# Substitutions in a minibinder against a YerC/YecD family protein

The target is a YerC/YecD family TrpR-related protein from Staphylococcus.

Target sequence: MKGKITIVRNNEKNINRLFNVIISINNLDECSSFFNALCTDKEIKALAQRLAIAERILHGYTYSAIEKELLTSTLTISRVKRTIEYGDENFLDFLNRINKFI

Starting binder sequence: SEEKPDASQFAILLLNFVLAVKNGKLVNVSPLKEAIIKMKEGKYPPPSEIAKRPLFKRAEKILKEDPELAEKVKKVLSQ

Predicted structure:
């Protein structure tokens, strides 16, 4: 038996269900209602901030510009950059796909 | 303060640009061009540090496997 497969039966099924429900959202009103029902304001704001940082990193914003625009710290920016560099490679590909460049 | 892109940021900019060109998207080349100019002028980040980055290695592999894309990327960057 090579490779580690850690199966957390109920948690993995619940997480997969969550993802499938998210991709079934049809519009912003549904999305907002869904996340507001399940998340605190703090959790939603943290997710939105990390996404905004990630997008600016891809577009070459300086740390100083990101700090000023998003009122965040060098440490937070560095953590997001590390996630882009060492995390799931699908994330960068996804951001590339959904972003428009002019 | 002086904000030069480090090796990690350089690799991110390069791979994002290569993917956008490969996927036929319009791209803003200025961040990558500015990073290349600063690297050449200031010798930072060192090319040896850039070469170690996973995202740089991925960009190199894409360009190696698609010479037509590599030529297109070079033309855009040399303008």
């Amino acid at each position: 038996m090579k490779g580690k497969i850690t199966i957390v039966r109920n948690n993995e099924k619940n997480i997969n269900r969550l993802f499938n429900v998210i991709i079934s959202i049809n519009n912003l009103d549904e999305c907002s209602s869904f996340f507001n029902a399940l998340c605190t304001d703090k959790e939603i704001k943290a997710l939105a901030q990390r996404l905004a940082i990630a997008e600016r990193i891809l577009h070459g914003y300086t740390y100083s510009a990101i700090e000023k625009e998003l009122l965040t710290s060098t440490l937070t920016i560095s953590r997001v950059k590390r996630t882009i560099e060492y995390g799931d490679e699908n994330f960068l590909d996804f951001l590339n796909r959904i972003n428009k460049f002019i | 303060s002086e904000e030069k892109p480090d090796a990690s940021q350089f690799a991110i900019l390069l791979l994002n640009f290569v993917l956008a060109v490969k996927n036929g998207k319009l791209v803003n080349v200025s961040p990558l061009k500015e990073a290349i100019i600063k690297m050449k002028e200031g010798k930072y980040p060192p090319p040896s540090e850039i070469a170690k980055r996973p995202l740089f290695k991925r960009a190199e592999k894409i360009l190696k496997e698609d010479p037509e894309l590599a030529e297109k990327v070079k033309k855009v960057l040399s303008q």

Every structure and every effect on binding described here is predicted by computation, not measured.

## Trial 1: Position 12

Substituting I to M at position 12, in the binder's first helix, gives a much lower predicted affinity. I12 rests against target residues I57, K81 and I84, whereas the variant has no reliable bound pose. Flexible methionine may fill this site less well than branched isoleucine. The starting design remains the template, the best design so far, on which each trial builds.

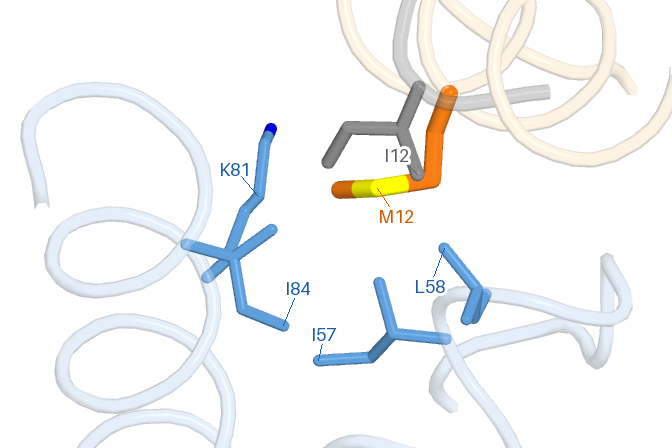
I to M at position 12, with the old side chain gray, the new one orange, and target I57, L58, K81 and I84 blue. These views use one predicted model apiece and draw its polar contacts as dashes; some don't hold up in repeat predictions, and the text doesn't count them.

## Trial 2: Position 55

With L to E at position 55, in helix 4, the variant comes out far behind in the prediction. L55 lies against the target's I84 and E85, and its replacement leaves the complex uncertain. A carboxylate probably suits neither the hydrophobic neighbor nor the acidic one. The template keeps leucine.

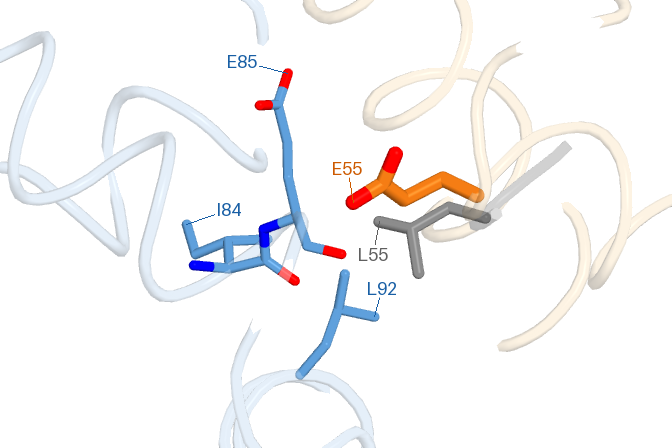
L to E at position 55, beside target I84, E85 and L92.

## Trial 3: Positions 3 and 58

This trial pairs E to R at position 3 with R to L at position 58, and predicted affinity is far lower. In the template, loop residue E3 hydrogen-bonds to target T62 and the backbone of Y63 and S64, while R58 in helix 4 forms a salt bridge with target D93. The variant cannot be placed confidently and is dropped. Reversing one charge or removing the other could be responsible.

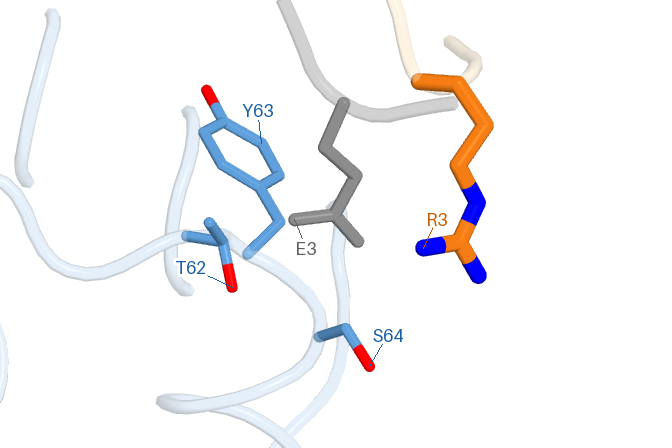
E to R at position 3, overlaid on the template's pose near target T62, Y63 and S64.

## Trial 4: Positions 15, 16 and 55

Together, L to F at position 15, N to D at position 16 and L to V at position 55 come out far behind in the prediction. In helix 1, L15 touches target L92, and N16 hydrogen-bonds to target N96 and the L58 backbone. Aspartate lacks asparagine's side-chain hydrogen-bond donor, and the other substitutions resize hydrophobic side chains. No dependable pose emerges to separate these effects, and none of the three is kept.

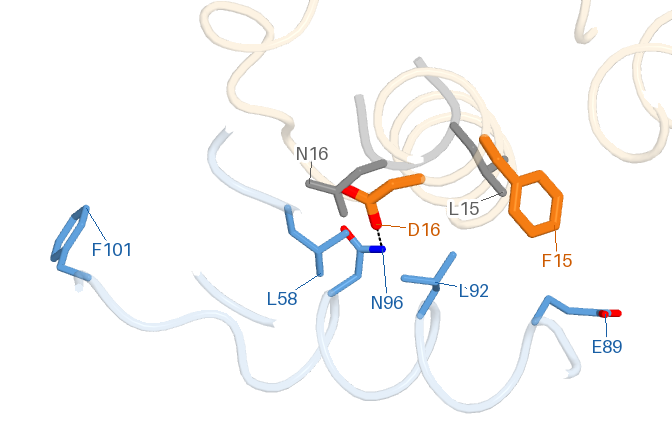
N to D at position 16 and L to F at position 15, with target L58, L92 and N96.

## Trial 5: Positions 13, 26 and 54

Combining L to Y at position 13, L to F at position 26 and P to G at position 54 lowers predicted affinity sharply. Y13 in helix 1 settles against target G60, and loop residue F26 makes a backbone hydrogen bond to target N99, where both leucines had only grazed the surface. However, G54 loses proline's contact with target Y86 and may loosen helix 4, possibly outweighing those gains. The template is unchanged.

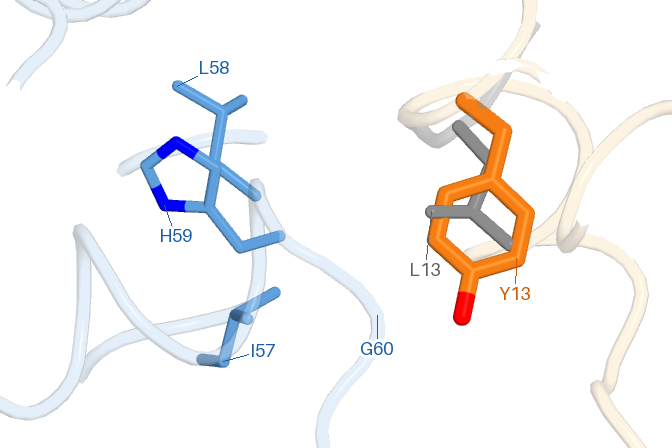
L to Y at position 13, near target I57, L58, H59 and G60.

## Trial 6: Positions 54, 55 and 58

Helix 4 receives P to L at position 54, L to I at position 55 and R to K at position 58, and the variant comes out far behind in the prediction. The original residues engage the target's I84, E85, Y86 and D93, but the variant has no trustworthy pose and is discarded. Although two substitutions are conservative, the blame cannot be assigned to the third alone.

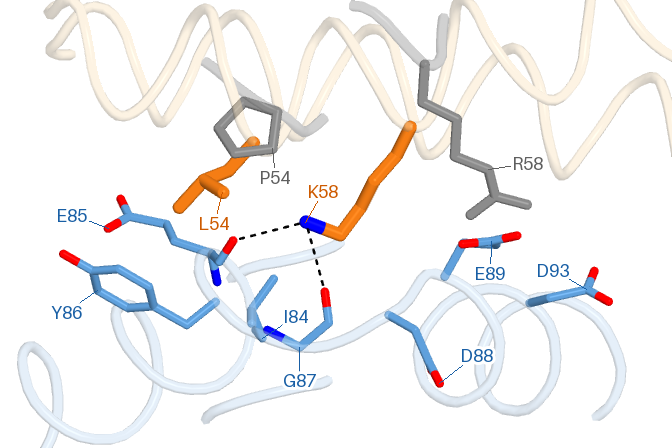
R to K at position 58 and P to L at position 54, with target E85, Y86 and D93.

## Trial 7: Positions 3 and 16

With E to D at position 3 and N to W at position 16, predicted affinity is higher. D3 still touches target T62 and hydrogen-bonds to S64, though it gives up other bonds made by E3. W16 retains the hydrogen bond to the target's L58 backbone and spreads across L58, L95, N96 and I102, while binder L15 loses target L92. Burial of the large indole ring plausibly drives the gain, but neither substitution is tested alone. Both enter the template.

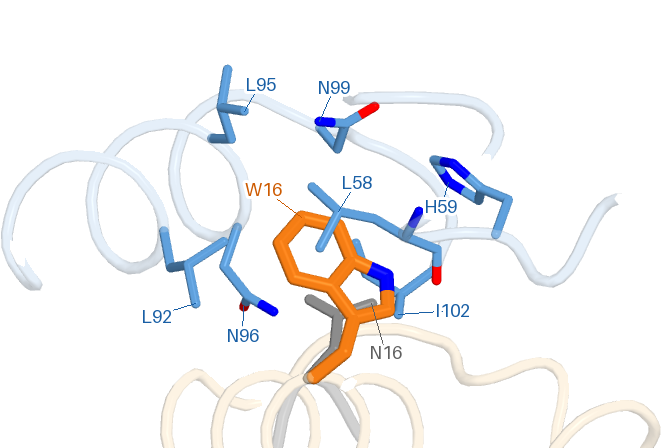
N to W at position 16, among target L58, L95, N96 and I102.

## Trial 8: Position 12

The substitution I to V at position 12 comes out behind in the prediction. I12 now contacts target I57, L58, K81 and I84, of which valine, one carbon smaller, reaches only L58. Taken with the methionine result, this suggests that both size and shape matter here. Isoleucine stays.

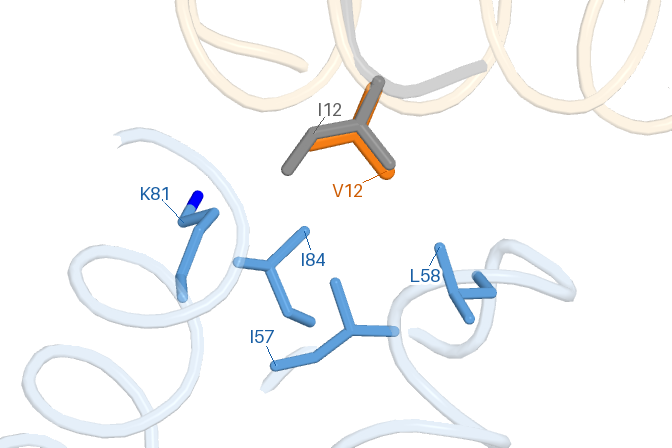
I to V at position 12, with target I57, L58, K81 and I84.

## Trial 9: Positions 19, 20 and 26

A variant carrying L to M at position 19, A to S at position 20 and L to F at position 26 comes out ahead in the prediction. In helix 1, L19 touches only target N96, whereas the longer M19 also reaches L92 and D93. S20 hydrogen-bonds to target N96, as alanine's backbone did. F26 gives up leucine's contacts with target F101 and I102 and merely brushes N99, so the helix substitutions seem the likelier source of the gain. All three pass into the template.

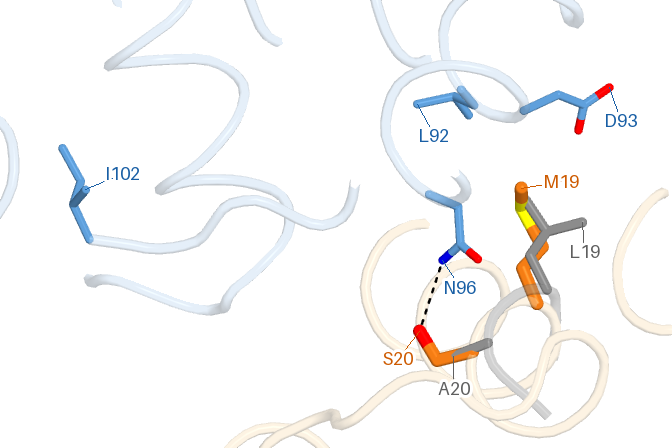
L to M at position 19 and A to S at position 20, near target L92, D93, N96 and I102.

## Trial 10: Positions 16 and 19

After W to Q at position 16 and M to Y at position 19, predicted affinity is much lower. Of their predecessors' target partners, Q16 keeps only L58 and Y19 only L92, and the salt bridge from binder R58 to target D93 disappears. The pair apparently covers this surface less completely, so W16 and M19 remain.

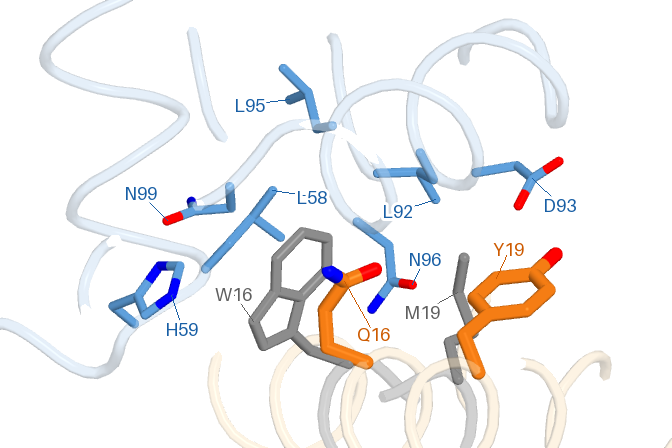
W to Q at position 16 and M to Y at position 19, with target L58, L92, D93, L95 and N96.

## Trial 11: Position 25

Substituting K to P at position 25 puts the variant far behind in the prediction. Loop residue K25 lies along target R97 and hydrogen-bonds to its backbone. With proline, no convincing complex is modelled, perhaps because the ring constrains the loop and cannot donate a hydrogen bond. Lysine is retained.

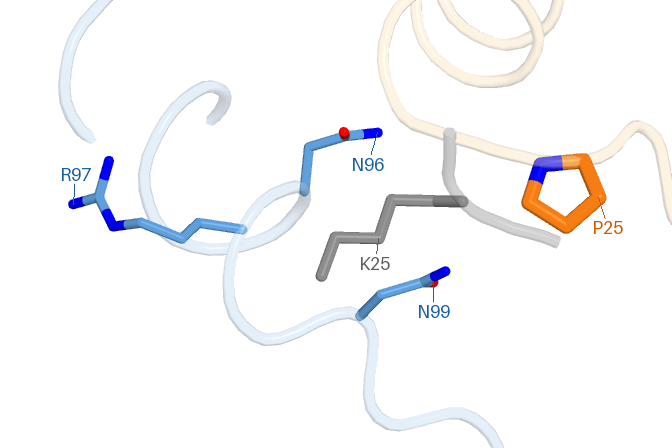
K to P at position 25, overlaid on the template's pose beside target N96, R97 and N99.

## Trial 12: Position 53

For R to Y at position 53, in the loop before helix 4, predicted affinity is lower. Arginine forms a salt bridge with target E85, while tyrosine only skims target Y86, which binder P54 also stops touching. Losing the charge pair is a likely cause, and the template keeps R53.

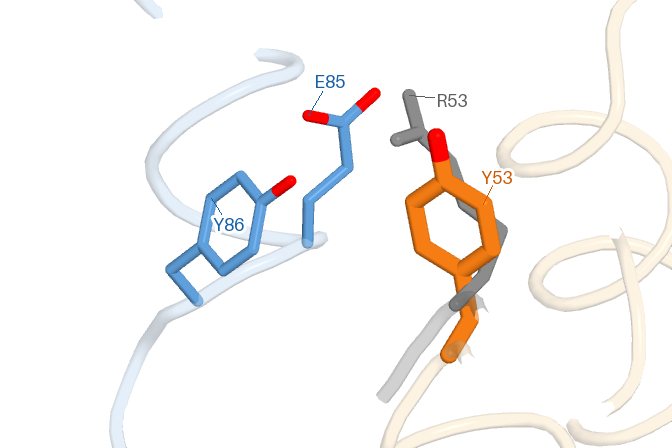
R to Y at position 53, with target E85 and Y86.

## Trial 13: Positions 12, 16 and 25

The combination of I to D at position 12, W to Y at position 16 and K to D at position 25 comes out far behind in the prediction. The old residues contact the target around I57, L58 and R97, and the variant's placement is unresolved. A charge in the largely hydrophobic site of I12 is probably costly, though the smaller ring and the reversed loop charge may contribute. None is carried forward.

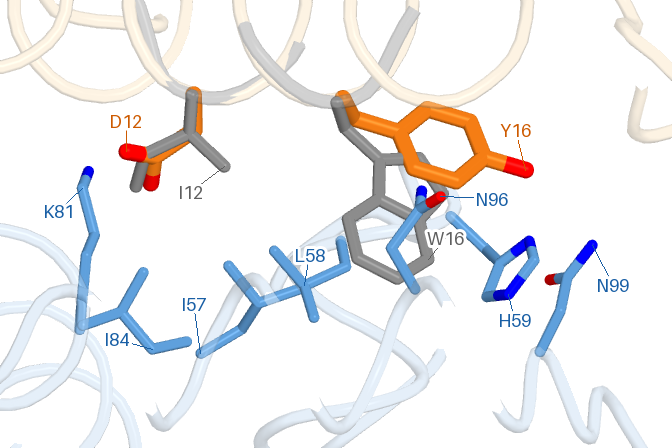
W to Y at position 16 and I to D at position 12, overlaid on the template's pose near target I57, L58, I84 and N96.

## Trial 14: Positions 2, 3 and 26

With E to K at position 2, D to G at position 3 and F to S at position 26, predicted affinity is about the same. Position 2 hardly engages the target in either form, and G3 loses aspartate's hydrogen bonds to target S64. Meanwhile, the S26 backbone bonds to target N99 and K100, and binder G24 and K25 gain contacts nearby. Gains in one loop may cancel losses in the other. The template stands.

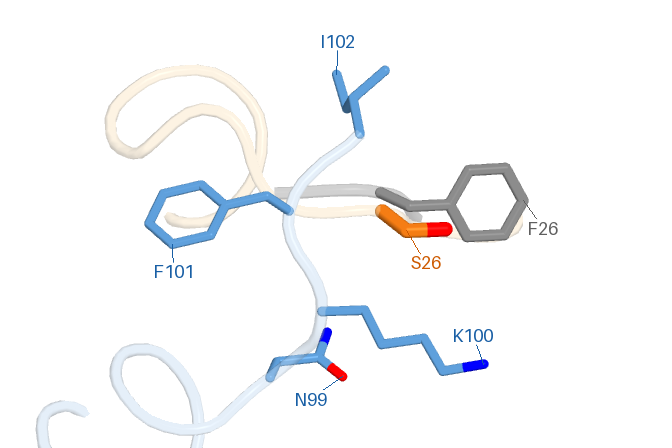
F to S at position 26, alongside target N99, K100, F101 and I102.

## Trial 15: Positions 16 and 31

Pairing W to F at position 16 with P to H at position 31 makes predicted affinity far lower. F16 keeps tryptophan's contacts with target L58, L95 and N96 and adds N99, while H31 in helix 2 touches target G60, as proline does. Binder D3 loses target T62, but the contacts do not explain so large a drop. The variant is set aside.

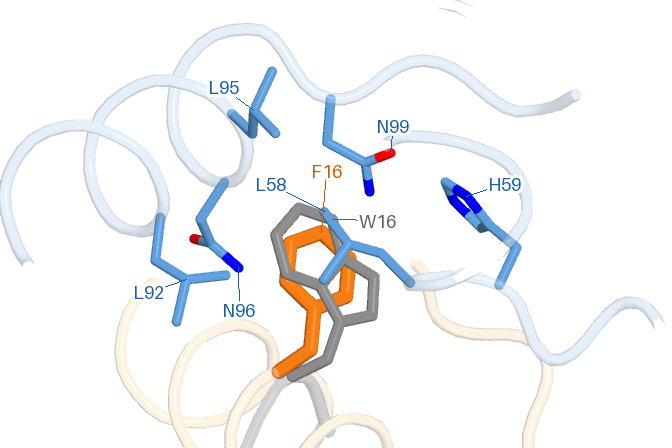
W to F at position 16, among target L58, L95, N96 and N99.

## Trial 16: Position 26

On its own, F to A at position 26 comes out ahead in the prediction. Where F26 scarcely meets the target, the A26 backbone hydrogen-bonds to target N99 and K100. Binder G24 pairs with the backbone of target I102, and K25 gains contacts with target N99 and F101. Serine produces the same pattern in trial 14, suggesting that a small side chain lets this loop lie closer. A26 joins the template.

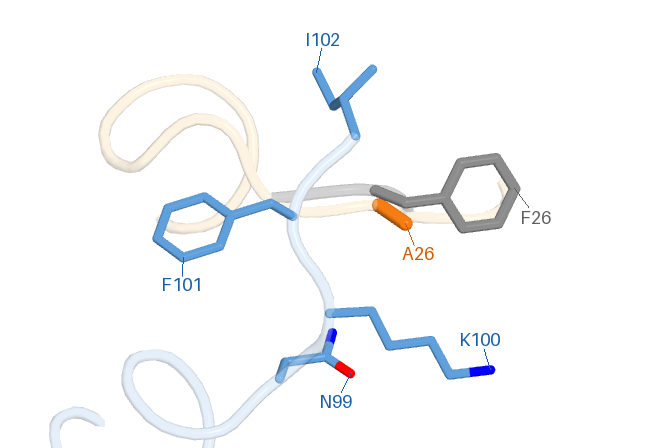
F to A at position 26, alongside target N99, K100, F101 and I102.

## The final design and what the target favors

The best design carries D3, W16, M19, S20 and A26. Its interface is modelled with confidence, and its predicted affinity is far higher than that of the starting design.

Final binder sequence: SEDKPDASQFAILLLWFVMSVKNGKAVNVSPLKEAIIKMKEGKYPPPSEIAKRPLFKRAEKILKEDPELAEKVKKVLSQ

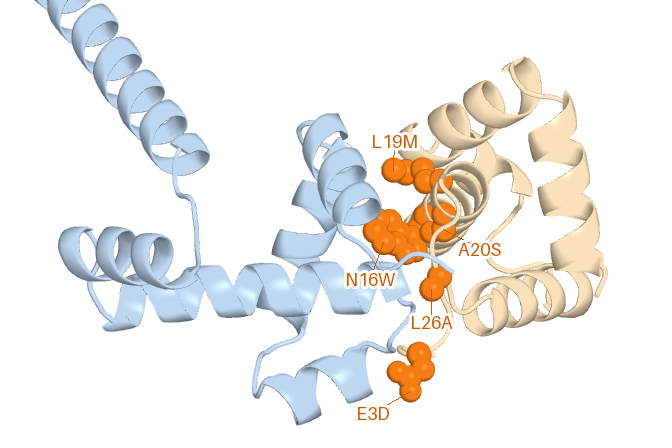
The final complex, with the target pale blue, the binder pale orange and the side chains that differ from the start as orange spheres.

The predictions favor a closely fitted hydrophobic face on helix 1. Isoleucine at position 12 meets target I57, L58, K81 and I84, and outperforms both valine and methionine. Tryptophan at 16 and methionine at 19 cover target L58 and the surface from L92 to N96, with S20 supplying a hydrogen bond, although the evidence for these three comes from combined substitutions.

In and around helix 4, the predictions favor hydrophobic L55 and a positive R53 opposite target E85. P54 and R58, which meet target Y86 and D93, also appear worth keeping, though neither is tested alone. Facing the target's C-terminal loop, they favor lysine at 25 and a small residue at 26 that leaves room for backbone hydrogen bonds. They disfavor an acid at 55, proline at 25 and tyrosine at 53, along with every tested combination that replaces W16.